# Changing side chains on a minibinder against a DUF861 protein

The target is a DUF861 domain-containing protein.

Target sequence: MNKARVNLYETADSGITDIMEGPWKAIQVVALEPLATTSLTTQGEEHCVFTVEGTATVNEPDGRSWQFSKGDTVSLPLGGTCTITAGPNGFRYLIISMRVD

Starting binder sequence: SNPLIFISLKEAKKIAKEAKKKAKDEKELVKIVKKLAKKFVKKKSKGGRKVRFRFELLVLLGFYSIWALNDLDKDDKELIDDLIEFLKEYNKIR

Folding the sequences together gives this model.
Amino acid sequence: MNKARVNLYETADSGITDIMEGPWKAIQVVALEPLATTSLTTQGEEHCVFTVEGTATVNEPDGRSWQFSKGDTVSLPLGGTCTITAGPNGFRYLIISMRVD
Amino acid sequence: SNPLIFISLKEAKKIAKEAKKKAKDEKELVKIVKKLAKKFVKKKSKGGRKVRFRFELLVLLGFYSIWALNDLDKDDKELIDDLIEFLKEYNKIR
Repeated sequence: MNKARVNLYETADSGITDIMEGPWKAIQVVALEPLATTSLTTQGEEHCVFTVEGTATVNEPDGRSWQFSKGDTVSLPLGGTCTITAGPNGFRYLIISMRVD
Repeated sequence: SNPLIFISLKEAKKIAKEAKKKAKDEKELVKIVKKLAKKFVKKKSKGGRKVRFRFELLVLLGFYSIWALNDLDKDDKELIDDLIEFLKEYNKIR
């Protein structure tokens, strides 16, 4: 119960069909409950995470940490990984996932 | 592991403003945003960390940069519609 996902294929299906010729695997809006934590990895795919609402701390395995608020973004190239911990008011983000050969 | 690429709202707005000033249509806007984003990612790699990136990450930076100019006040449907339209332009320049 610490996370909700919206599958945007159902809400914009005709337009998404047009772009699926490219590398685009998934386009989702994700809502994390306050203080919830999730992990992102790059397993055959890359991600771009786009802050829509709320705040979060994004942590890399090497200890690097980033504070996110509305309008901040992080991209995970292949080989990247992080954890995302939502702030006290939750964290809502757009994530675009791309296939990598 | 490969380092993450963090881009602040202020940085995204700067990239988009410069690109919008130079571009005469949407196709050219995408090209110019890509060029500026590439320069920006190279700047982020300073400090001895090598960042390997793909063209697609620059395309998504471009989308974000343009969206940031609209003060981020769009709802989810509007955001998704804009994203789809932007990615259609990407497919034309692949």

All structures and effects described here are predicted, and none comes from a measurement.

## 1. L4H

The starting design is the first reference. Its loop residue L4, here changed to histidine, nestles among target E60, V74, L76, G80 and C82. The candidate's predicted affinity is far lower than the reference's. No reliable bound arrangement emerges, but a polar ring plausibly suits this largely hydrophobic patch poorly.

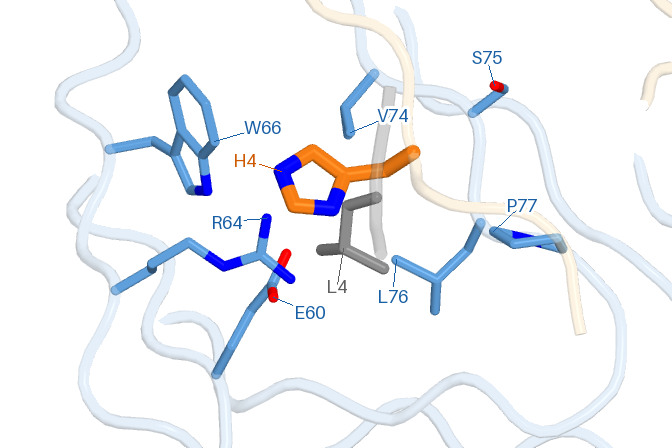
L4H, with the old side chain gray, the new one orange, and target residues including E60, V74 and L76 blue. Dashes in these pictures mark polar contacts in a single prediction; the description keeps to bonds found in a majority of the models.

## 2. L4W

The same leucine, facing the same patch, becomes tryptophan. In the modelled complex, this change reduces affinity. The indole reaches target V58 and W66 and hydrogen-bonds to E60, but binder N2 loses its hydrogen bonds to target L78 and G79. The extra bulk may displace the binder's N-terminus.

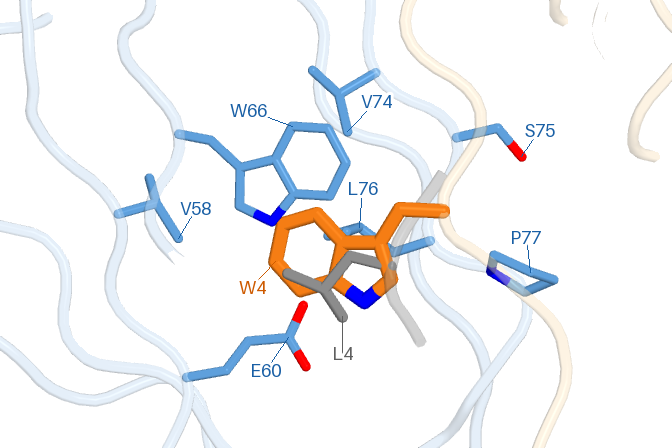
L4W beside target V58, E60, W66 and V74.

## 3. L9R

Binder L9, in the first helix, touches target G71 and bonds through its backbone to D72. With arginine here, the candidate is expected to bind more tightly than the reference. R9 keeps both contacts, so local interactions do not explain the gain. Elsewhere, binder D73 gains a salt bridge to target K70, which may contribute. L9R is carried forward.

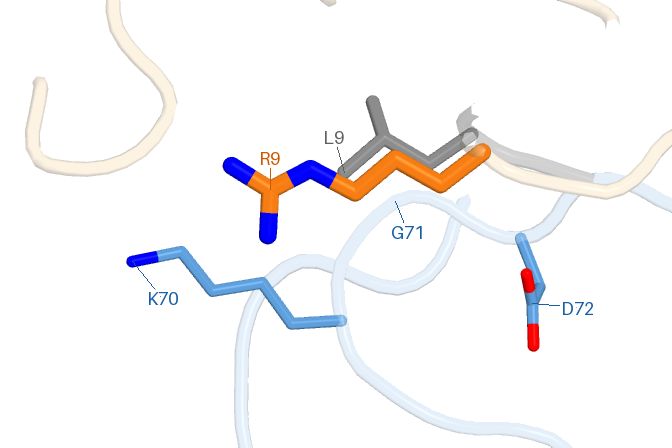
L9R near target K70, G71 and D72.

## 4. L4H and L57W

Histidine again replaces binder L4 at the hydrophobic patch, while tryptophan replaces L57, a third-helix residue touching target E46 and M98. The prediction is much worse binding. H4 hydrogen-bonds to target E60 and W57 to target E46, but binder N2 loses its backbone bond to target G79. Given the first candidate, histidine is the likelier culprit, and the effect of W57 alone is unknown.

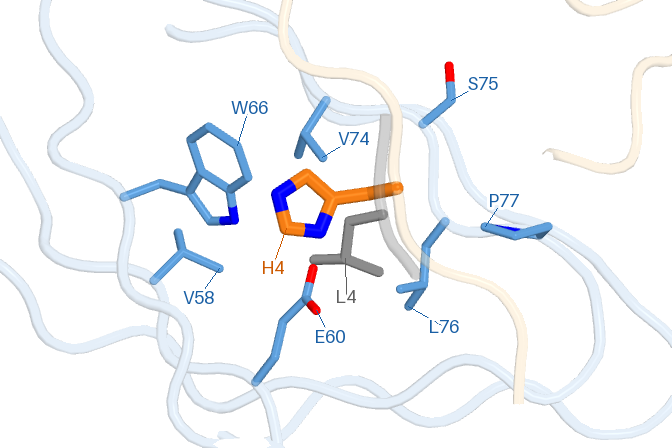
L4H among target E60, W66 and V74.

## 5. L61Q

Binder L61, in the third helix, only grazes target T73 and S75, and becomes glutamine. Assessed by computation, the candidate binds less strongly than the reference. The binder shifts, leaving Q61 just brushing target F50, while binder E56 and L60 lose contact with target W24. Glutamine apparently finds no polar partner in this arrangement.

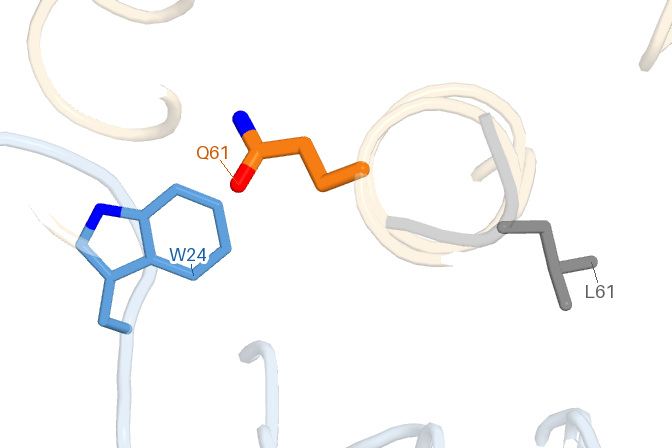
L61Q and target W24, with the old binder overlaid on the new pose.

## 6. K74F

Binder K74, a loop residue with no lasting target contact, becomes phenylalanine. Predicted affinity is lower than the reference's. F74 does settle against target F50 and V52, so the contacts do not account for the decline. Added hydrophobic contact need not improve a design.

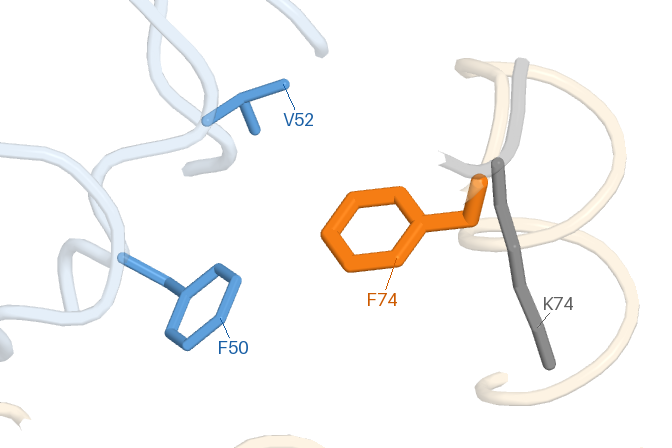
K74F beside target F50 and V52.

## 7. F6K

Lysine replaces F6, which lies on the binder's strand against target W66, F68 and D72. For the modelled complex, this is a sharply affinity-reducing change. K6 keeps those neighbours, adding a salt bridge to D72 and a hydrogen bond to the target's Q67 backbone. These probably cannot repay the cost of swapping a ring for a charge between aromatic residues.

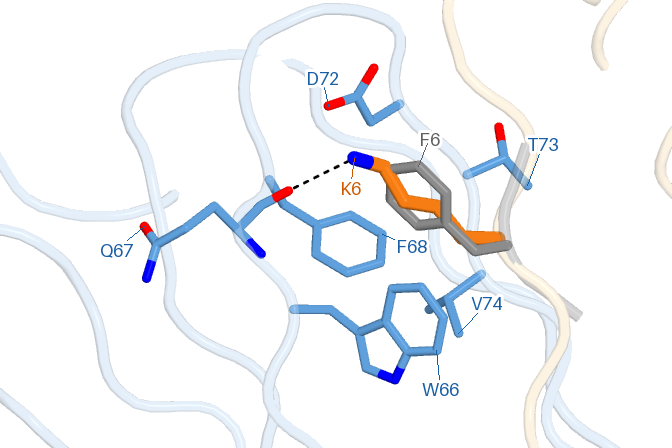
F6K against target W66, Q67, F68 and D72.

## 8. Y64V

Binder Y64, in the third helix, rests on target C48, F50 and T73. With valine here, the candidate is expected to bind about as well as the reference, which stays. V64 makes no persistent target contact, suggesting that tyrosine contributes little on balance.

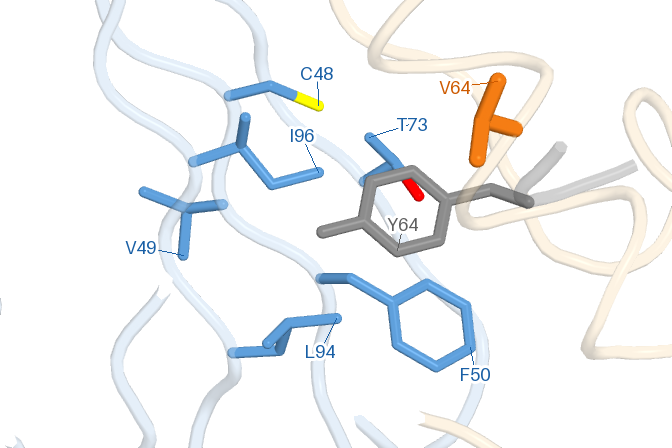
Y64V facing target C48, F50 and T73.

## 9. Y64F and N91S

The same tyrosine becomes phenylalanine, and serine replaces binder N91, a fourth-helix residue bonded to the backbone of target E21. Predicted binding is about equal, and neither change is kept. F64 contacts target F50, L94 and I96, while S91 only skims target W24. Both changes could be neutral, or better packing could offset the lost hydrogen bond.

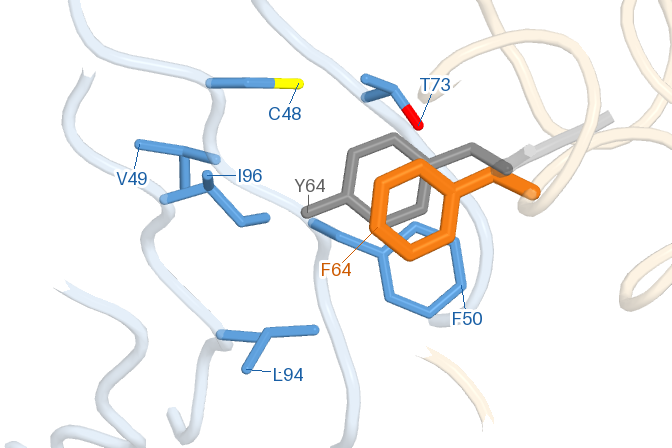
Y64F near target F50, L94 and I96.

## 10. G62A and Y64F

Binder Y64, on target C48, F50 and T73, again becomes phenylalanine. Alanine replaces nearby G62, which has no regular target contact. The candidate is computed to bind more strongly than the reference.

F64 again meets target F50, L94 and I96, while A62 stays off the interface. Alanine may steady the helix, and a ring without a hydroxyl may suit this nonpolar surface, but neither change is tested alone. Both are carried forward.

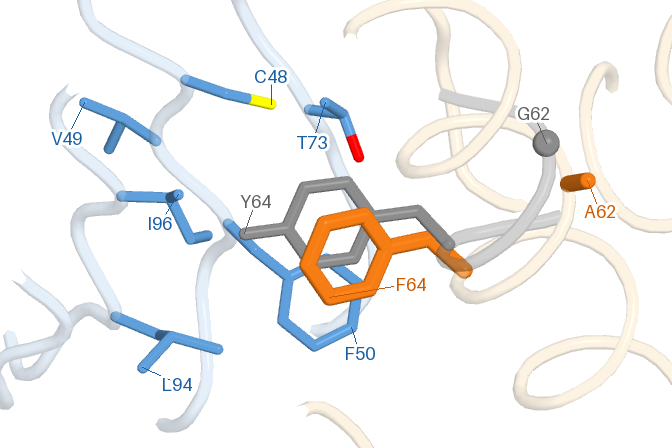
G62A and Y64F, with target F50, L94 and I96.

## 11. L60V

Valine replaces binder L60, which extends from the third helix to target W24, C48, I96 and M98. Predicted affinity falls far below the reference's. V60 no longer reaches M98, and binder F64 loses target I96. The shorter side chain probably underfills this hollow, and its beta branching is less suited to a helix.

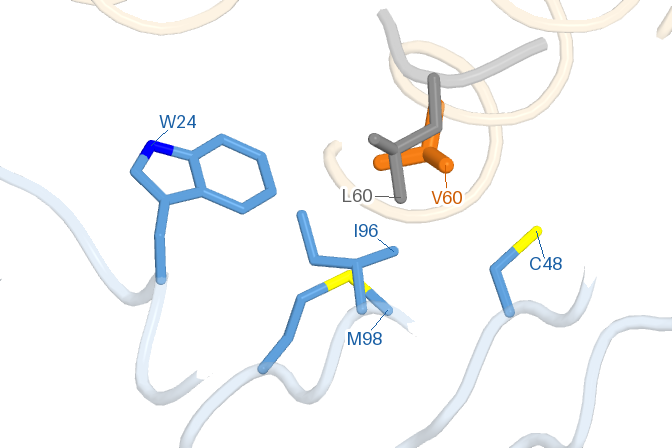
L60V among target W24, C48, I96 and M98.

## 12. L61Q

Binder L61, now only in faint contact with target T73, again becomes glutamine. In the modelled complex, the change enhances affinity. Q61 hydrogen-bonds to target T73 and S75, and the backbone of binder I7 gains a bond to T73.

Candidate 5 made the same change without G62A and Y64F. Those changes may position the helix so that the amide can meet polar partners. L61Q joins the reference.

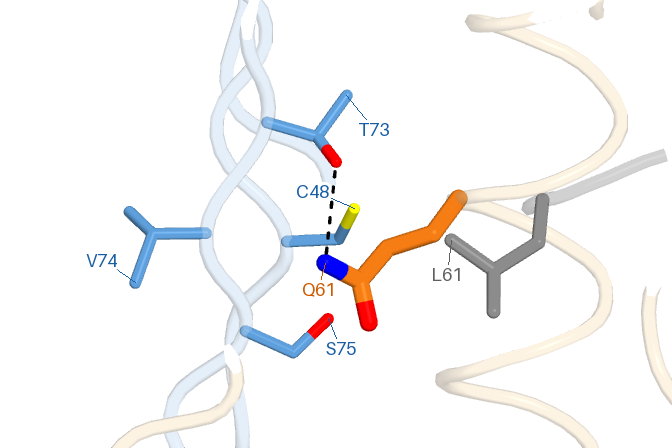
L61Q beside target T73 and S75.

## 13. N2A and E56P

Alanine replaces binder N2, which touches target P77 and bonds to the backbones of L78 and G79. Proline replaces binder E56, which meets target W24 and M98. The candidate is expected to bind about as well as the reference, and is not kept. A2 retains the backbone bond to G79, while P56 keeps both neighbours and adds target P23. Proline is probably tolerated because it sits at the start of the third helix.

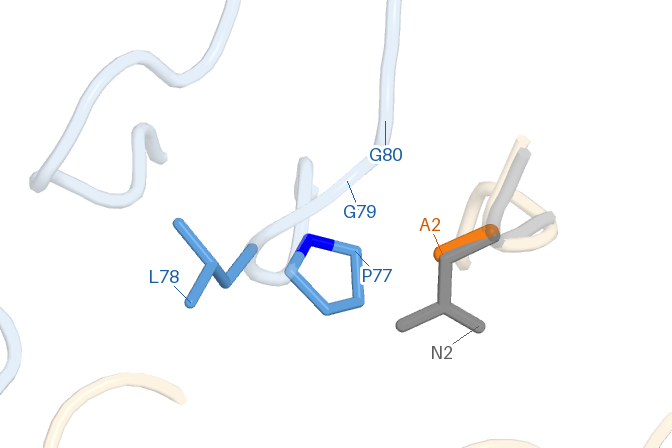
N2A near target P77, L78 and G79.

## 14. I84V

Binder I84, in the fourth helix, leans on target M20 and is shortened to valine. Binding is predicted to be about equal, so isoleucine stays. V84 touches target G15 instead, suggesting that this region accepts some repacking.

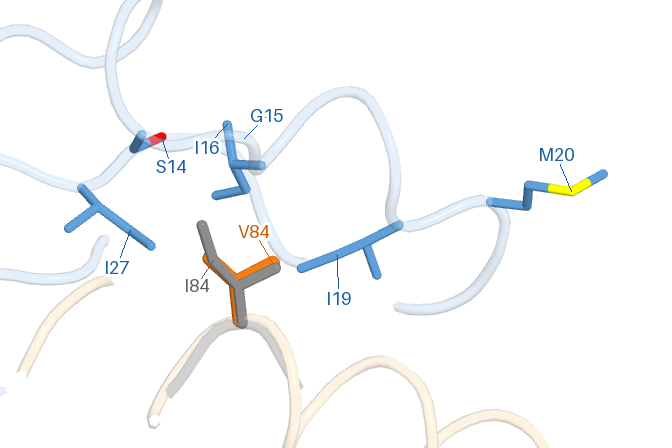
I84V near target G15, I19 and M20.

## 15. A68S

Serine replaces binder A68, a third-helix residue against target F50. The candidate is computed to bind about as strongly as the reference, which stands. S68 retains the contact, presumably because it is similarly small.

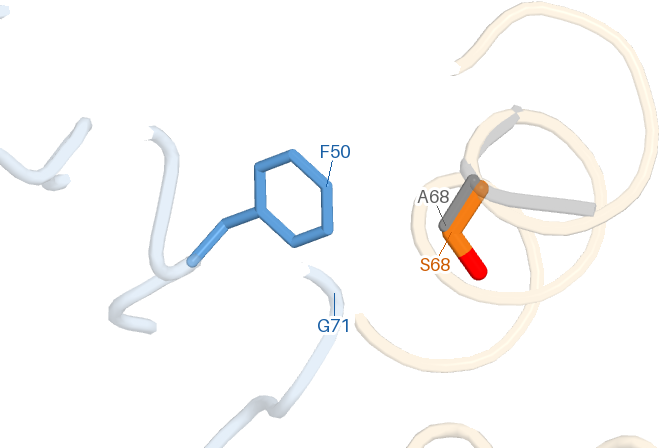
A68S beside target F50 and G71.

## 16. L4N and L72N

Asparagine replaces two binder loop leucines: L4, in the patch around target V74 and L76, and L72, against target K70. Predicted affinity is far lower than the reference's. N4 touches only target G80, N72 scarcely reaches K70, and binder N2 loses its hydrogen bonds. Binder I5 moves onto the vacated patch. Losing L4 is the likely cause, given earlier candidates, though L72N may contribute.

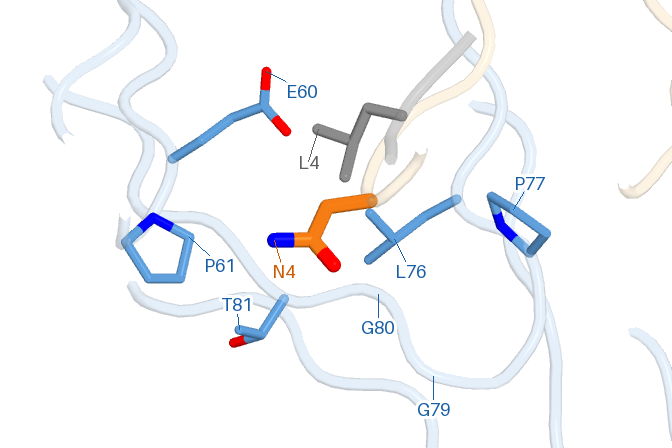
L4N near target E60, L76 and G80.

## 17. F6W and F53I

Binder F6, against target W66, F68 and D72, becomes tryptophan. Binder F53, a loop residue on target P77, becomes isoleucine. Together they greatly reduce affinity in the modelled complex. W6 keeps only the aromatic neighbours, I53 has no stable contact, and binder I7 and Q61 each lose a hydrogen bond to target T73. The larger ring may disturb the strand, but the two effects cannot be separated.

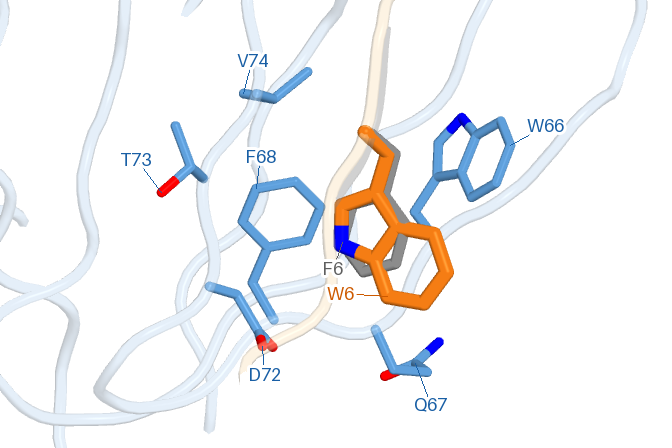
F6W beside target W66, F68, D72 and T73.

## The final design and what the target favors

The best design is candidate 12, carrying L9R, L61Q, G62A and Y64F. It is predicted to bind far better than the start, with a confidently modelled interface.

Final binder sequence: SNPLIFISRKEAKKIAKEAKKKAKDEKELVKIVKKLAKKFVKKKSKGGRKVRFRFELLVLQAFFSIWALNDLDKDDKELIDDLIEFLKEYNKIR

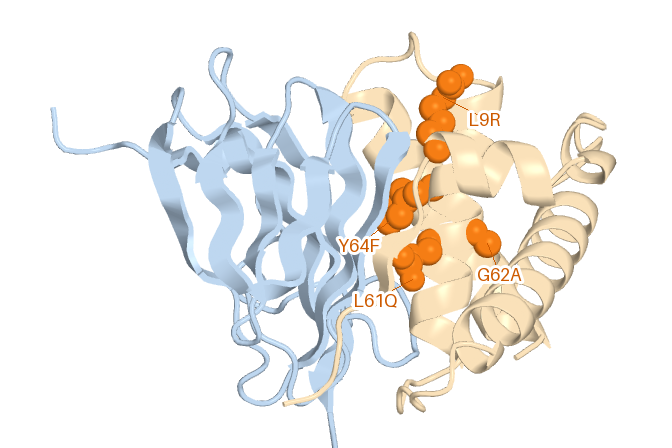
The final complex, with the target pale blue, the binder pale orange, and side chains that differ from the start as orange spheres.

The predictions favor a binder strand whose I5 and I7 backbones pair with target S75 and T73, supported by closely fitted hydrophobic side chains. These are leucine at binder position 4 against target V74 and L76, phenylalanine at 6 against target W66 and F68, and leucine at 60 against target W24 and M98.

They also favor arginine at binder position 9, and alanine at 62 together with phenylalanine at 64. With that pair present, glutamine at 61 suits target T73 and S75. Binder positions 2, 56, 68 and 84 appear to tolerate the changes tried.

The predictions argue against polar or oversized residues at binder position 4, lysine at 6, valine at 60, phenylalanine at 74, and F6W combined with F53I.